How does a small protein grip a surface where the polar backbone of β-strands runs beside greasy side chains? The backbone needs hydrogen-bond partners, while the side chains need nonpolar cover of the right shape. This is the problem posed by a flavin reductase-like domain-containing protein from Bradyrhizobium.

Target sequence: MRKLASSVVVITACSEGQKNGLTATSMCSLSTDPQSILICVNKDASATEIILQSRCFAVNVLAEHQQEIATLFSRPKLAPEQRFSGACWHELKSGAPILADALASLDCEVATHFLYGTHYVFIGRVLAMQSLEGLGLLYCNGQYRQLKESA

The starting minibinder, 73 residues long: GNENVVVVISERVAEELVQPAEDYNNADGEDAEEAFEKFLEKALELMEGSEDVSEEGAEKLFELIERIMAAAQ

A model of the two together, with the target as the first chain:
Amino acid sequence: MRKLASSVVVITACSEGQKNGLTATSMCSLSTDPQSILICVNKDASATEIILQSRCFAVNVLAEHQQEIATLFSRPKLAPEQRFSGACWHELKSGAPILADALASLDCEVATHFLYGTHYVFIGRVLAMQSLEGLGLLYCNGQYRQLKESA
Amino acid sequence: GNENVVVVISERVAEELVQPAEDYNNADGEDAEEAFEKFLEKALELMEGSEDVSEEGAEKLFELIERIMAAAQ
């Protein structure tokens, strides 16, 4: 692909005090004014069941220096407290964990979902968002990269 | 890898996709496959005809559709 780099996000959710999340390394925008989000996530990820139960999720767009967070949420079998312990998290509207210093966070309510093969597709409406100035963490050809070092 | 994907869309696009998604949920067997194809057709139609969809965004939605199709294998 001529455009190989993609923003890195962590999708998070919380249901009755049980929180988790998962890394997504393919993000794009089809709108200049984000009001909704479609996510496609592996049905077997531990965070996926939490999204199903809570009917909510957040998308936390990682800043260029947040590779460690991306790694923690991509590592299988890591306990949730280990994934969340290295950063500050709060809530906006849904109760989904929001990364305090993310480049952007979008807090969503699930409008509908379906399962196709190995992945759930969730369509969510944005309830609240926050953003900061800065550069995003990128993913390209199996590697995390920063914008100024993009190939 | 086993990839997870995020696509930011307008409220109008999301509203247009809810019914086809529900139709898929309510179908089974060969009817479910047909309903999924209608979901994909609607998503592609929205990419081609919407002022909300950039050329770059359309390529990513097409990649998302391909990954969903591949993941189903």

Every structure and binding outcome here comes from computation, not from experiment.

The binder has one strand and three helices. Its strand initially pairs with the target backbone around Ser26–Leu30 and Ser36–Cys40, while its helices cover target Phe114 and Tyr116. Replacements are always in the binder, and each design is built on and compared with the current lead, the best so far.

What does p.Val6Leu/p.Gly57Phe do? Computed binding stays about level, so the starting design remains the lead. In the strand, Leu6 keeps valine's contacts with target Ile39 and Val59, while trading Ile11 for neighbors such as Val9 and Ile37. Phe57, in the third helix, finds no consistent partner.

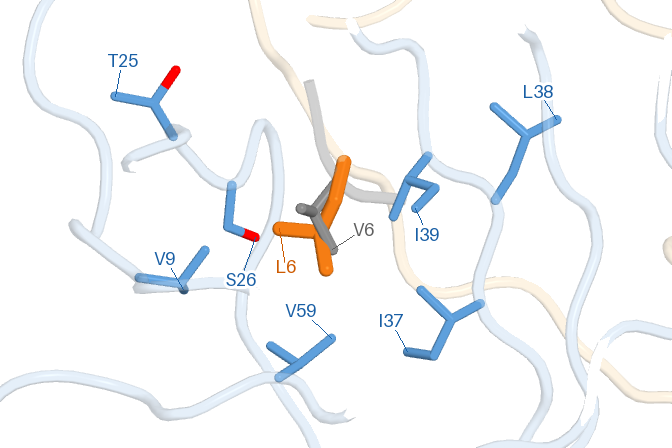
The p.Val6Leu site, with the old side chain gray, the new one orange, and target residues including Val9, Ile39 and Val59 blue. Here and below, any dashes link polar atoms that lie close in one sampled model; only those that persist from model to model count as bonds in the text.

How does p.Ala14Arg fare in the first helix? It is predicted to strengthen binding and becomes the current lead. Alanine hardly reaches the target, whereas arginine hydrogen-bonds to target Ser36 and lies against Ile123 and Arg125. Its long stem and polar tip probably bridge a gap, outweighing the nearby positive charge.

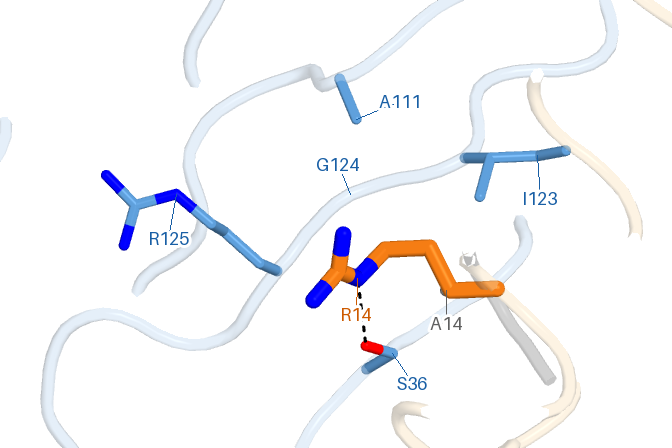
Replacement p.Ala14Arg beside target Ser36, Ile123 and Arg125.

What about p.Asn4Tyr/p.Val6Phe/p.Leu17Phe? Computed binding goes down sharply, and no reliable pose emerges. In the lead, Asn4 hydrogen-bonds to the backbone of target Thr23 and Asn42, Val6 sits among aliphatic side chains, and Leu17 grazes target Ile123. Rings may crowd the strand, but there are no new contacts to confirm this.

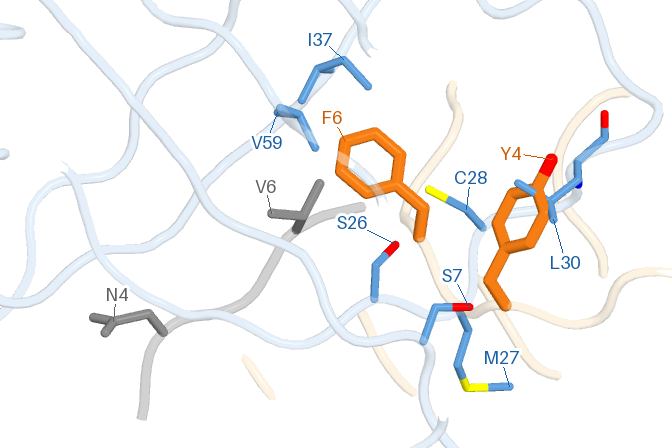
Replacements p.Asn4Tyr/p.Val6Phe laid onto the lead's pose, near target Ser26, Met27 and Ile37.

Where does p.Val7Pro/p.Arg14Tyr/p.Ala72Ser take the design? It is computed to be highly unfavorable, with no dependable placement on the target. Val7 normally pairs with the backbone of target Leu38, and proline, lacking an amide hydrogen, could disrupt that pairing. Arg14's contacts and Ala72's packing against target Tyr116 are also at stake.

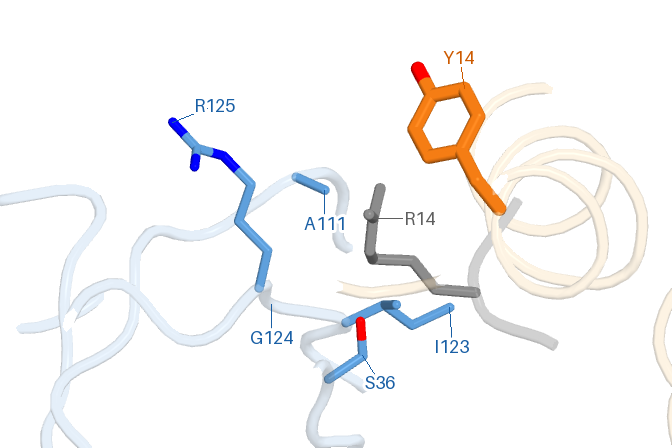
Replacement p.Arg14Tyr laid onto the lead's pose, near target Ser36, Ile123 and Arg125.

Does p.Asn2Leu/p.Leu64Arg/p.Ile68Asn make a difference? Predicted binding hardly moves, and the lead stands. Leu2 exchanges a hydrogen bond to target Asn42 for packing that includes Tyr139 and Tyr144. In the third helix, Arg64 loses target Leu38 and Cys40, while Asn68 swaps nonpolar contacts for a hydrogen bond to target His119. Gains and losses may cancel.

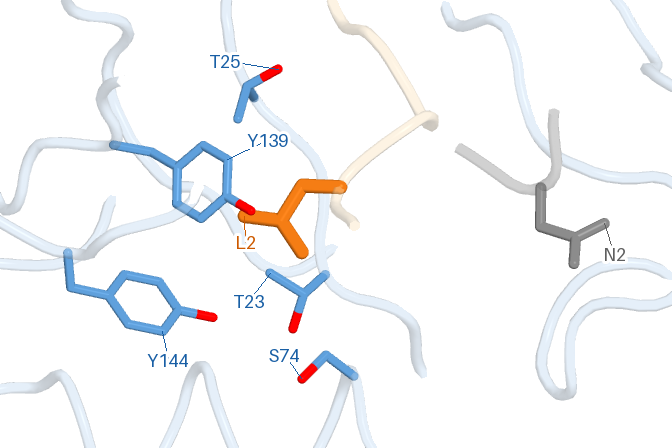
Replacement p.Asn2Leu near target Thr23, Tyr139 and Tyr144, with the old binder laid onto the new pose.

What follows from p.Tyr24Trp/p.Phe36Met/p.Glu63Asp? The combination is predicted to weaken binding greatly. Trp24 still covers target Phe114 and Tyr116 but loses tyrosine's hydrogen bond to the Leu115 backbone. Met36 lets go of target Phe114, and binder Asn25 loses its bond to target His113. Position 63 has no steady contact either way, which points toward the aromatic patch as the cause.

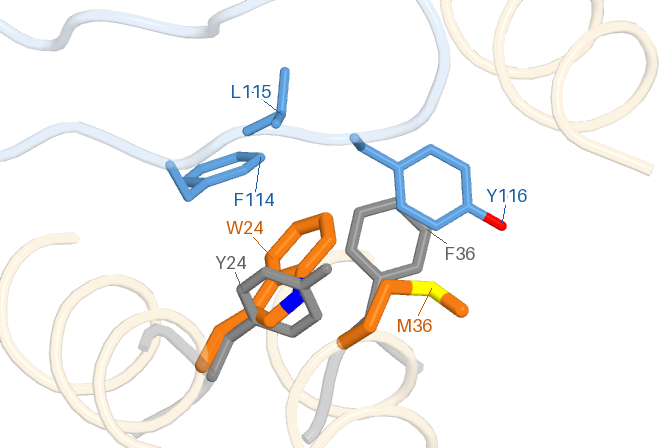
Replacements p.Tyr24Trp/p.Phe36Met beside target Phe114, Leu115 and Tyr116.

And p.Asn25Glu alone? Computed binding goes down. Glutamate still touches target Phe114, but the hydrogen bond to the target His113 backbone disappears. Asparagine's amide can donate a hydrogen bond and a carboxylate cannot, which plausibly explains the loss.

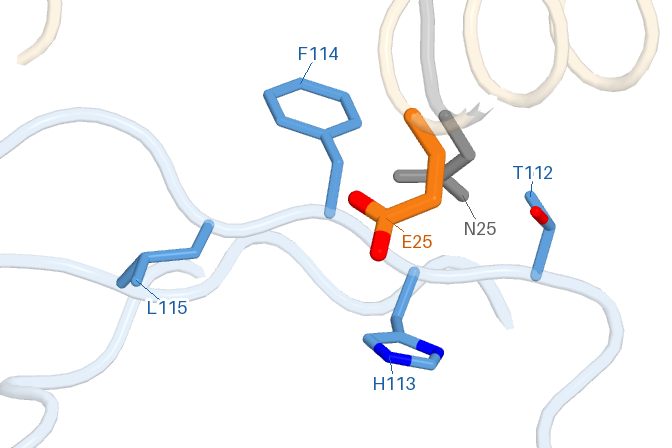
Replacement p.Asn25Glu with target Thr112, His113 and Phe114.

How does p.Asn2His/p.Glu11Tyr compare? It is computed to be strongly unfavorable. His2, in the opening loop, gives up the hydrogen bond to target Asn42, and Tyr11 only brushes target Gln35, where glutamate rests in the lead. Binder Val8 and Asn25 also lose packing, suggesting a disturbance that spreads beyond the replaced residues.

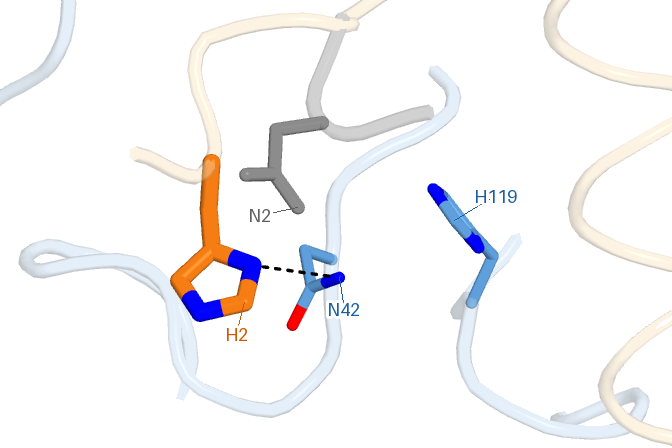
Replacement p.Asn2His with target Asn42 and His119.

What happens with p.Phe36Arg/p.Lys60Ile/p.Ala72Arg? This design is predicted to weaken binding. Arg36 keeps target Tyr116 but loses Phe114, Ile60 keeps target Met27 but loses Ser26, and Arg72 touches target Tyr116 as alanine does. A charged chain at 36 may cover the aromatic patch poorly, though its effect is not isolated.

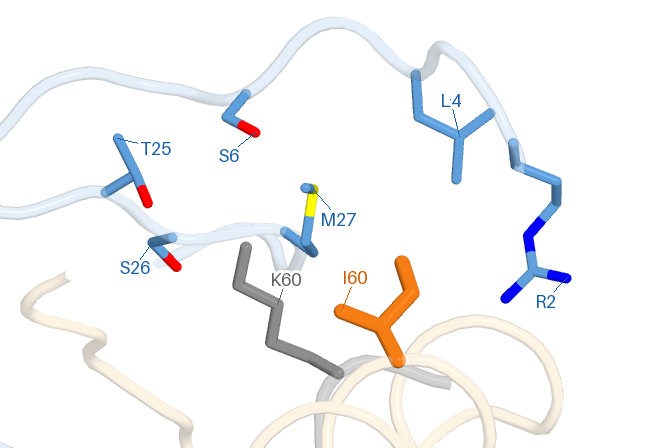
Replacement p.Lys60Ile near target Arg2, Ser26 and Met27.

What is the effect of p.Phe39Asn in the second helix? It is computed to be unfavorable. Phenylalanine rests against target Phe114, whereas the smaller, polar asparagine makes no lasting contact. Ring-against-ring packing seems worth keeping here.

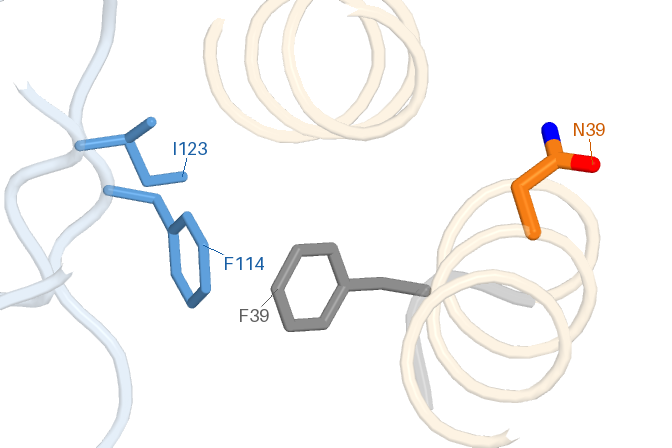
Replacement p.Phe39Asn with target Phe114 and Ile123.

Does p.Tyr24Phe/p.Lys60Ala shift the balance? Computed binding is essentially unchanged, and neither replacement is kept. Phe24 retains packing against target Phe114 and Tyr116 without the hydrogen bond to Leu115, while Ala60 largely withdraws from target Ser26 and Met27. Neither the hydroxyl nor the lysine appears essential.

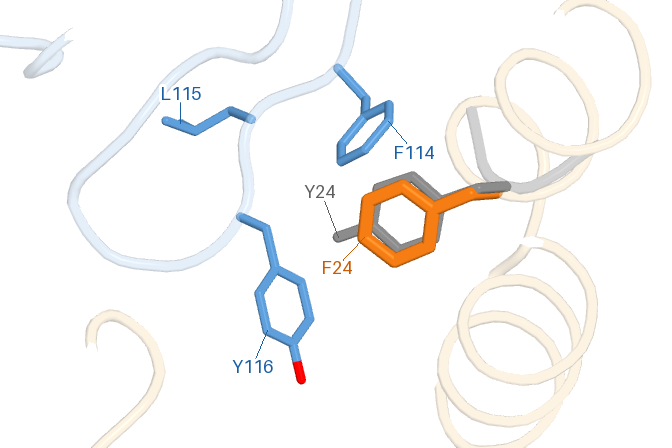
Replacement p.Tyr24Phe beside target Phe114, Leu115 and Tyr116.

What comes of p.Val8Phe/p.Tyr24Val? Computed binding goes up, and both join Arg14 in the current lead. In a shifted pose, Phe8 keeps valine's contacts with target Pro34 and Ile37, reaches Met27, Val59 and Leu106, and pairs with the backbone of Cys28 and Leu30. Val24 retains only target Phe114. Fuller nonpolar packing at 8 is a plausible explanation, but the smaller residue at 24 may also help the binder settle.

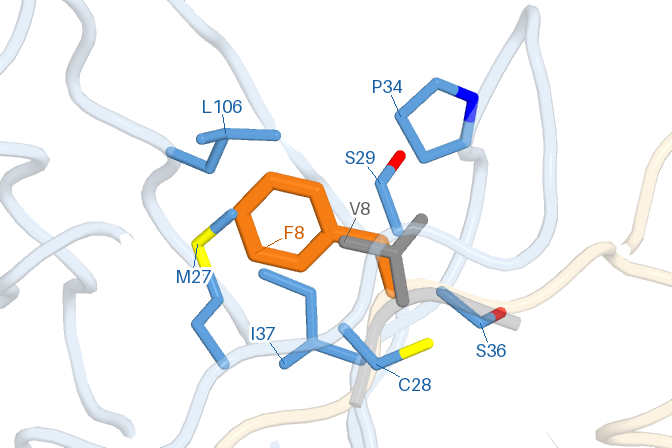
Replacement p.Val8Phe among target Met27, Pro34, Ile37 and Leu106.

How do those positions respond to p.Phe8Leu/p.Val24Phe? The pair is predicted to weaken binding substantially. Leu8 preserves the backbone pairing but no longer reaches target Met27, Val59 or Leu106. Phe24 regains target Tyr116, which either fails to compensate or carries a cost of its own.

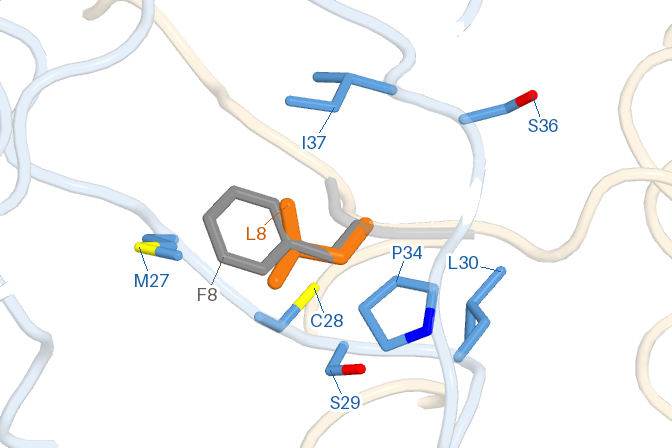
Replacement p.Phe8Leu among target Met27, Ser29, Pro34 and Ile37.

What does p.Val6Ala/p.Glu11Pro bring? Predicted binding holds roughly steady, leaving the lead in place. Ala6 sheds valine's packing against target Val9, Ile11 and their neighbors, and its backbone pairing moves to target Thr25. Pro11 still touches target Gln35. Backbone pairing may matter more at 6 than filling the space.

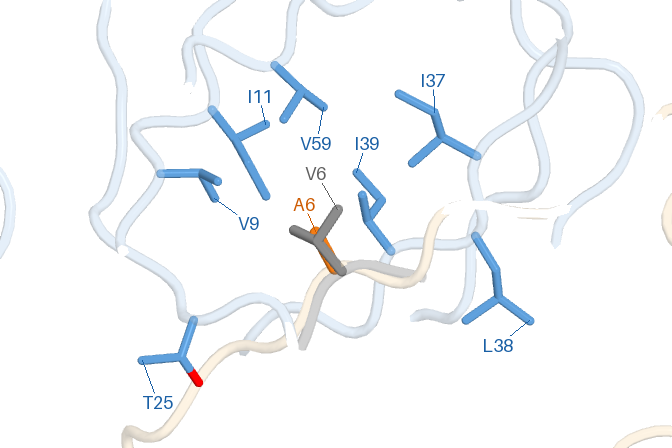
Replacement p.Val6Ala with target Val9, Ile11, Thr25 and Ile39.

And p.Lys60Ala by itself? It is computed to be about neutral and is not adopted. In this pose, neither side chain makes a steady contact from the third helix, so there is apparently little to lose.

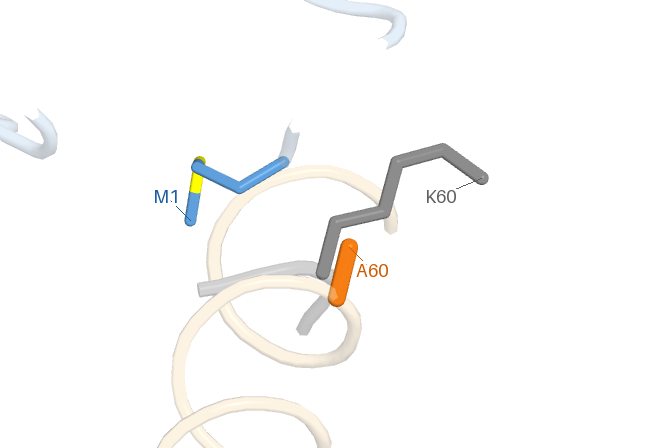
Replacement p.Lys60Ala with target Met1.

How does p.Val18Tyr/p.Val24Phe play out in the first helix? Computed binding goes down steeply. Tyr18 meets target Thr112, which valine only grazes, and Phe24 adds target Tyr116. Elsewhere, binder Val6 loses target Met27, and binder Met69 loses target Cys40 and His119. The larger rings may gain local contact at the expense of overall fit.

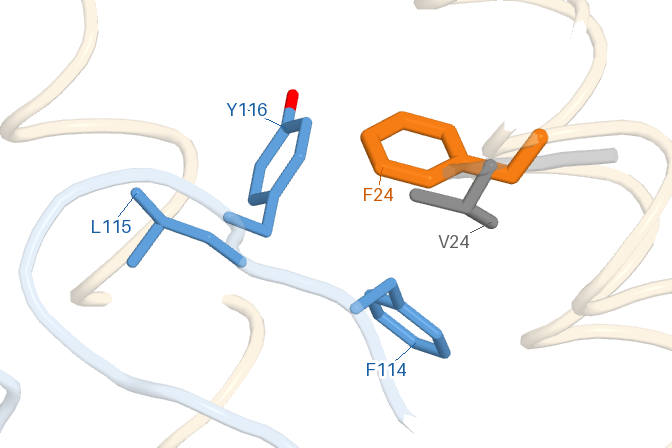
Replacement p.Val24Phe beside target Phe114, Leu115 and Tyr116.

What about p.Glu3Asp/p.Ile9Leu/p.Leu17Phe? It is computed to be very unfavorable. Asp3 hydrogen-bonds to target Asn42 and His119, and Leu9 adds target Leu30 and Leu38. However, Phe17 loses most of leucine's contact with target Ile123, which binder Phe39 also leaves. These mixed changes do not clearly explain so large a drop.

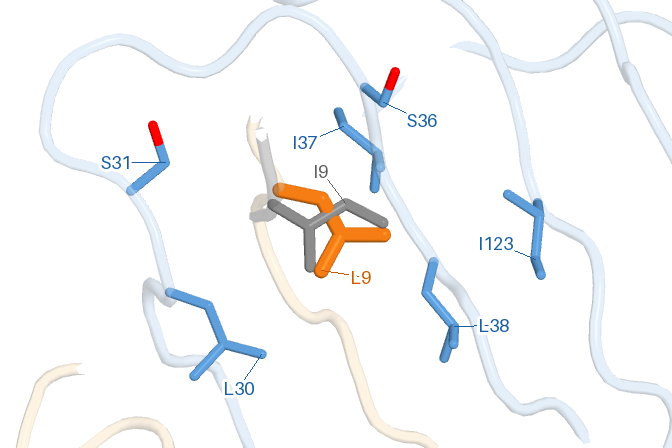
Replacement p.Ile9Leu near target Leu30, Ser36 and Leu38.

Where does p.Arg14Asn/p.Leu17Ile/p.Phe62Val land? It is predicted to weaken binding markedly. Asn14 keeps a hydrogen bond to target Ser36 but loses arginine's packing there and against Ile123 and Arg125. Ile17 still touches target Ile123, and Val62 gives up only a glancing contact. Reach at 14 probably matters, although the other replacements could disturb the binder's own packing.

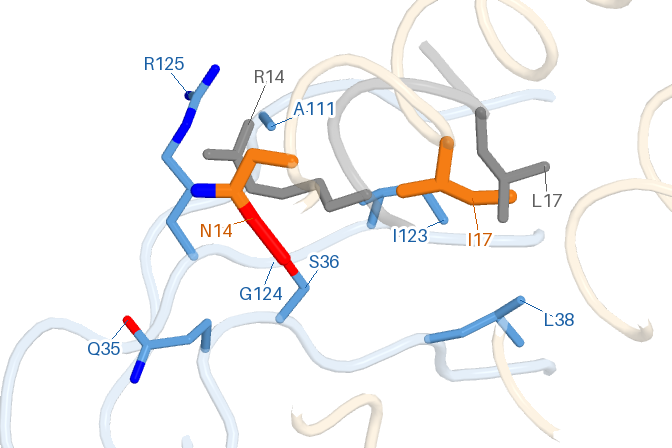
Replacements p.Arg14Asn/p.Leu17Ile near target Ser36, Leu38, Ile123 and Arg125.

What results from p.Gly1Ser/p.Val18Ile/p.Asp52Tyr? Computed binding goes up sharply, making this the current lead. All three positions previously only skim the target. Now Ser1's backbone hydrogen-bonds to target Asn42, and Ile18 rests against target Thr112. In a loop, Tyr52 lies against target Cys28 and Pro34, pairs with the Ser29 backbone and hydrogen-bonds to Thr32. Tyrosine seems suited to this partly polar surface, but the credit belongs to the set.

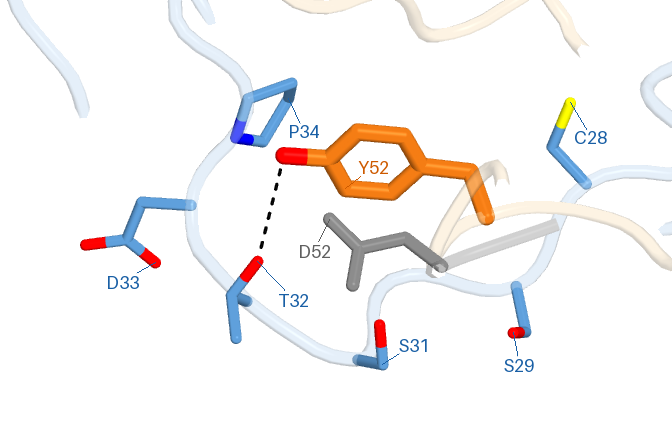
Replacement p.Asp52Tyr near target Cys28, Ser29, Thr32 and Pro34, with the old binder laid onto the new pose.

That design is the best overall. It carries p.Gly1Ser/p.Val8Phe/p.Ala14Arg/p.Val18Ile/p.Tyr24Val/p.Asp52Tyr and is predicted to bind far more strongly than the start, with a confidently modelled interface.

Final sequence: SNENVVVFISERVREELIQPAEDVNNADGEDAEEAFEKFLEKALELMEGSEYVSEEGAEKLFELIERIMAAAQ

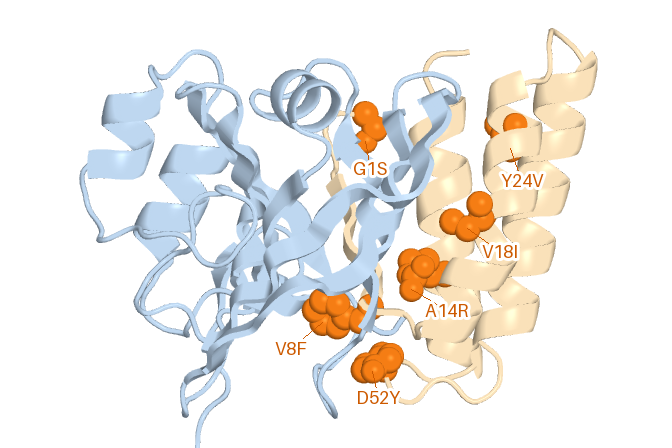
The final complex, with the target pale blue, the binder pale orange, and side chains that differ from the start as orange spheres.

For this target, the predictions favor a binder strand, residues 4–9, that pairs with the target backbone and carries an amide at 4, an aliphatic residue at 6 and phenylalanine at 8. They favor long-reaching arginine at 14 beside target Ser36 and Ile123, and phenylalanines at 36 and 39 over target Phe114. Asparagine is preferred to glutamate at 25, although its hydrogen bond is absent from the final model. Ser1, Phe8, Ile18, compact Val24 and Tyr52 are supported only in combinations, as is Phe36, while position 60 tolerates alanine.

The predictions argue against a small polar residue at 39 and a negative charge at 25. With less certainty, because the replacements come in groups, they also discourage proline within the strand, a short side chain at 14, and aromatic rings at 4, 6, 17 or 18.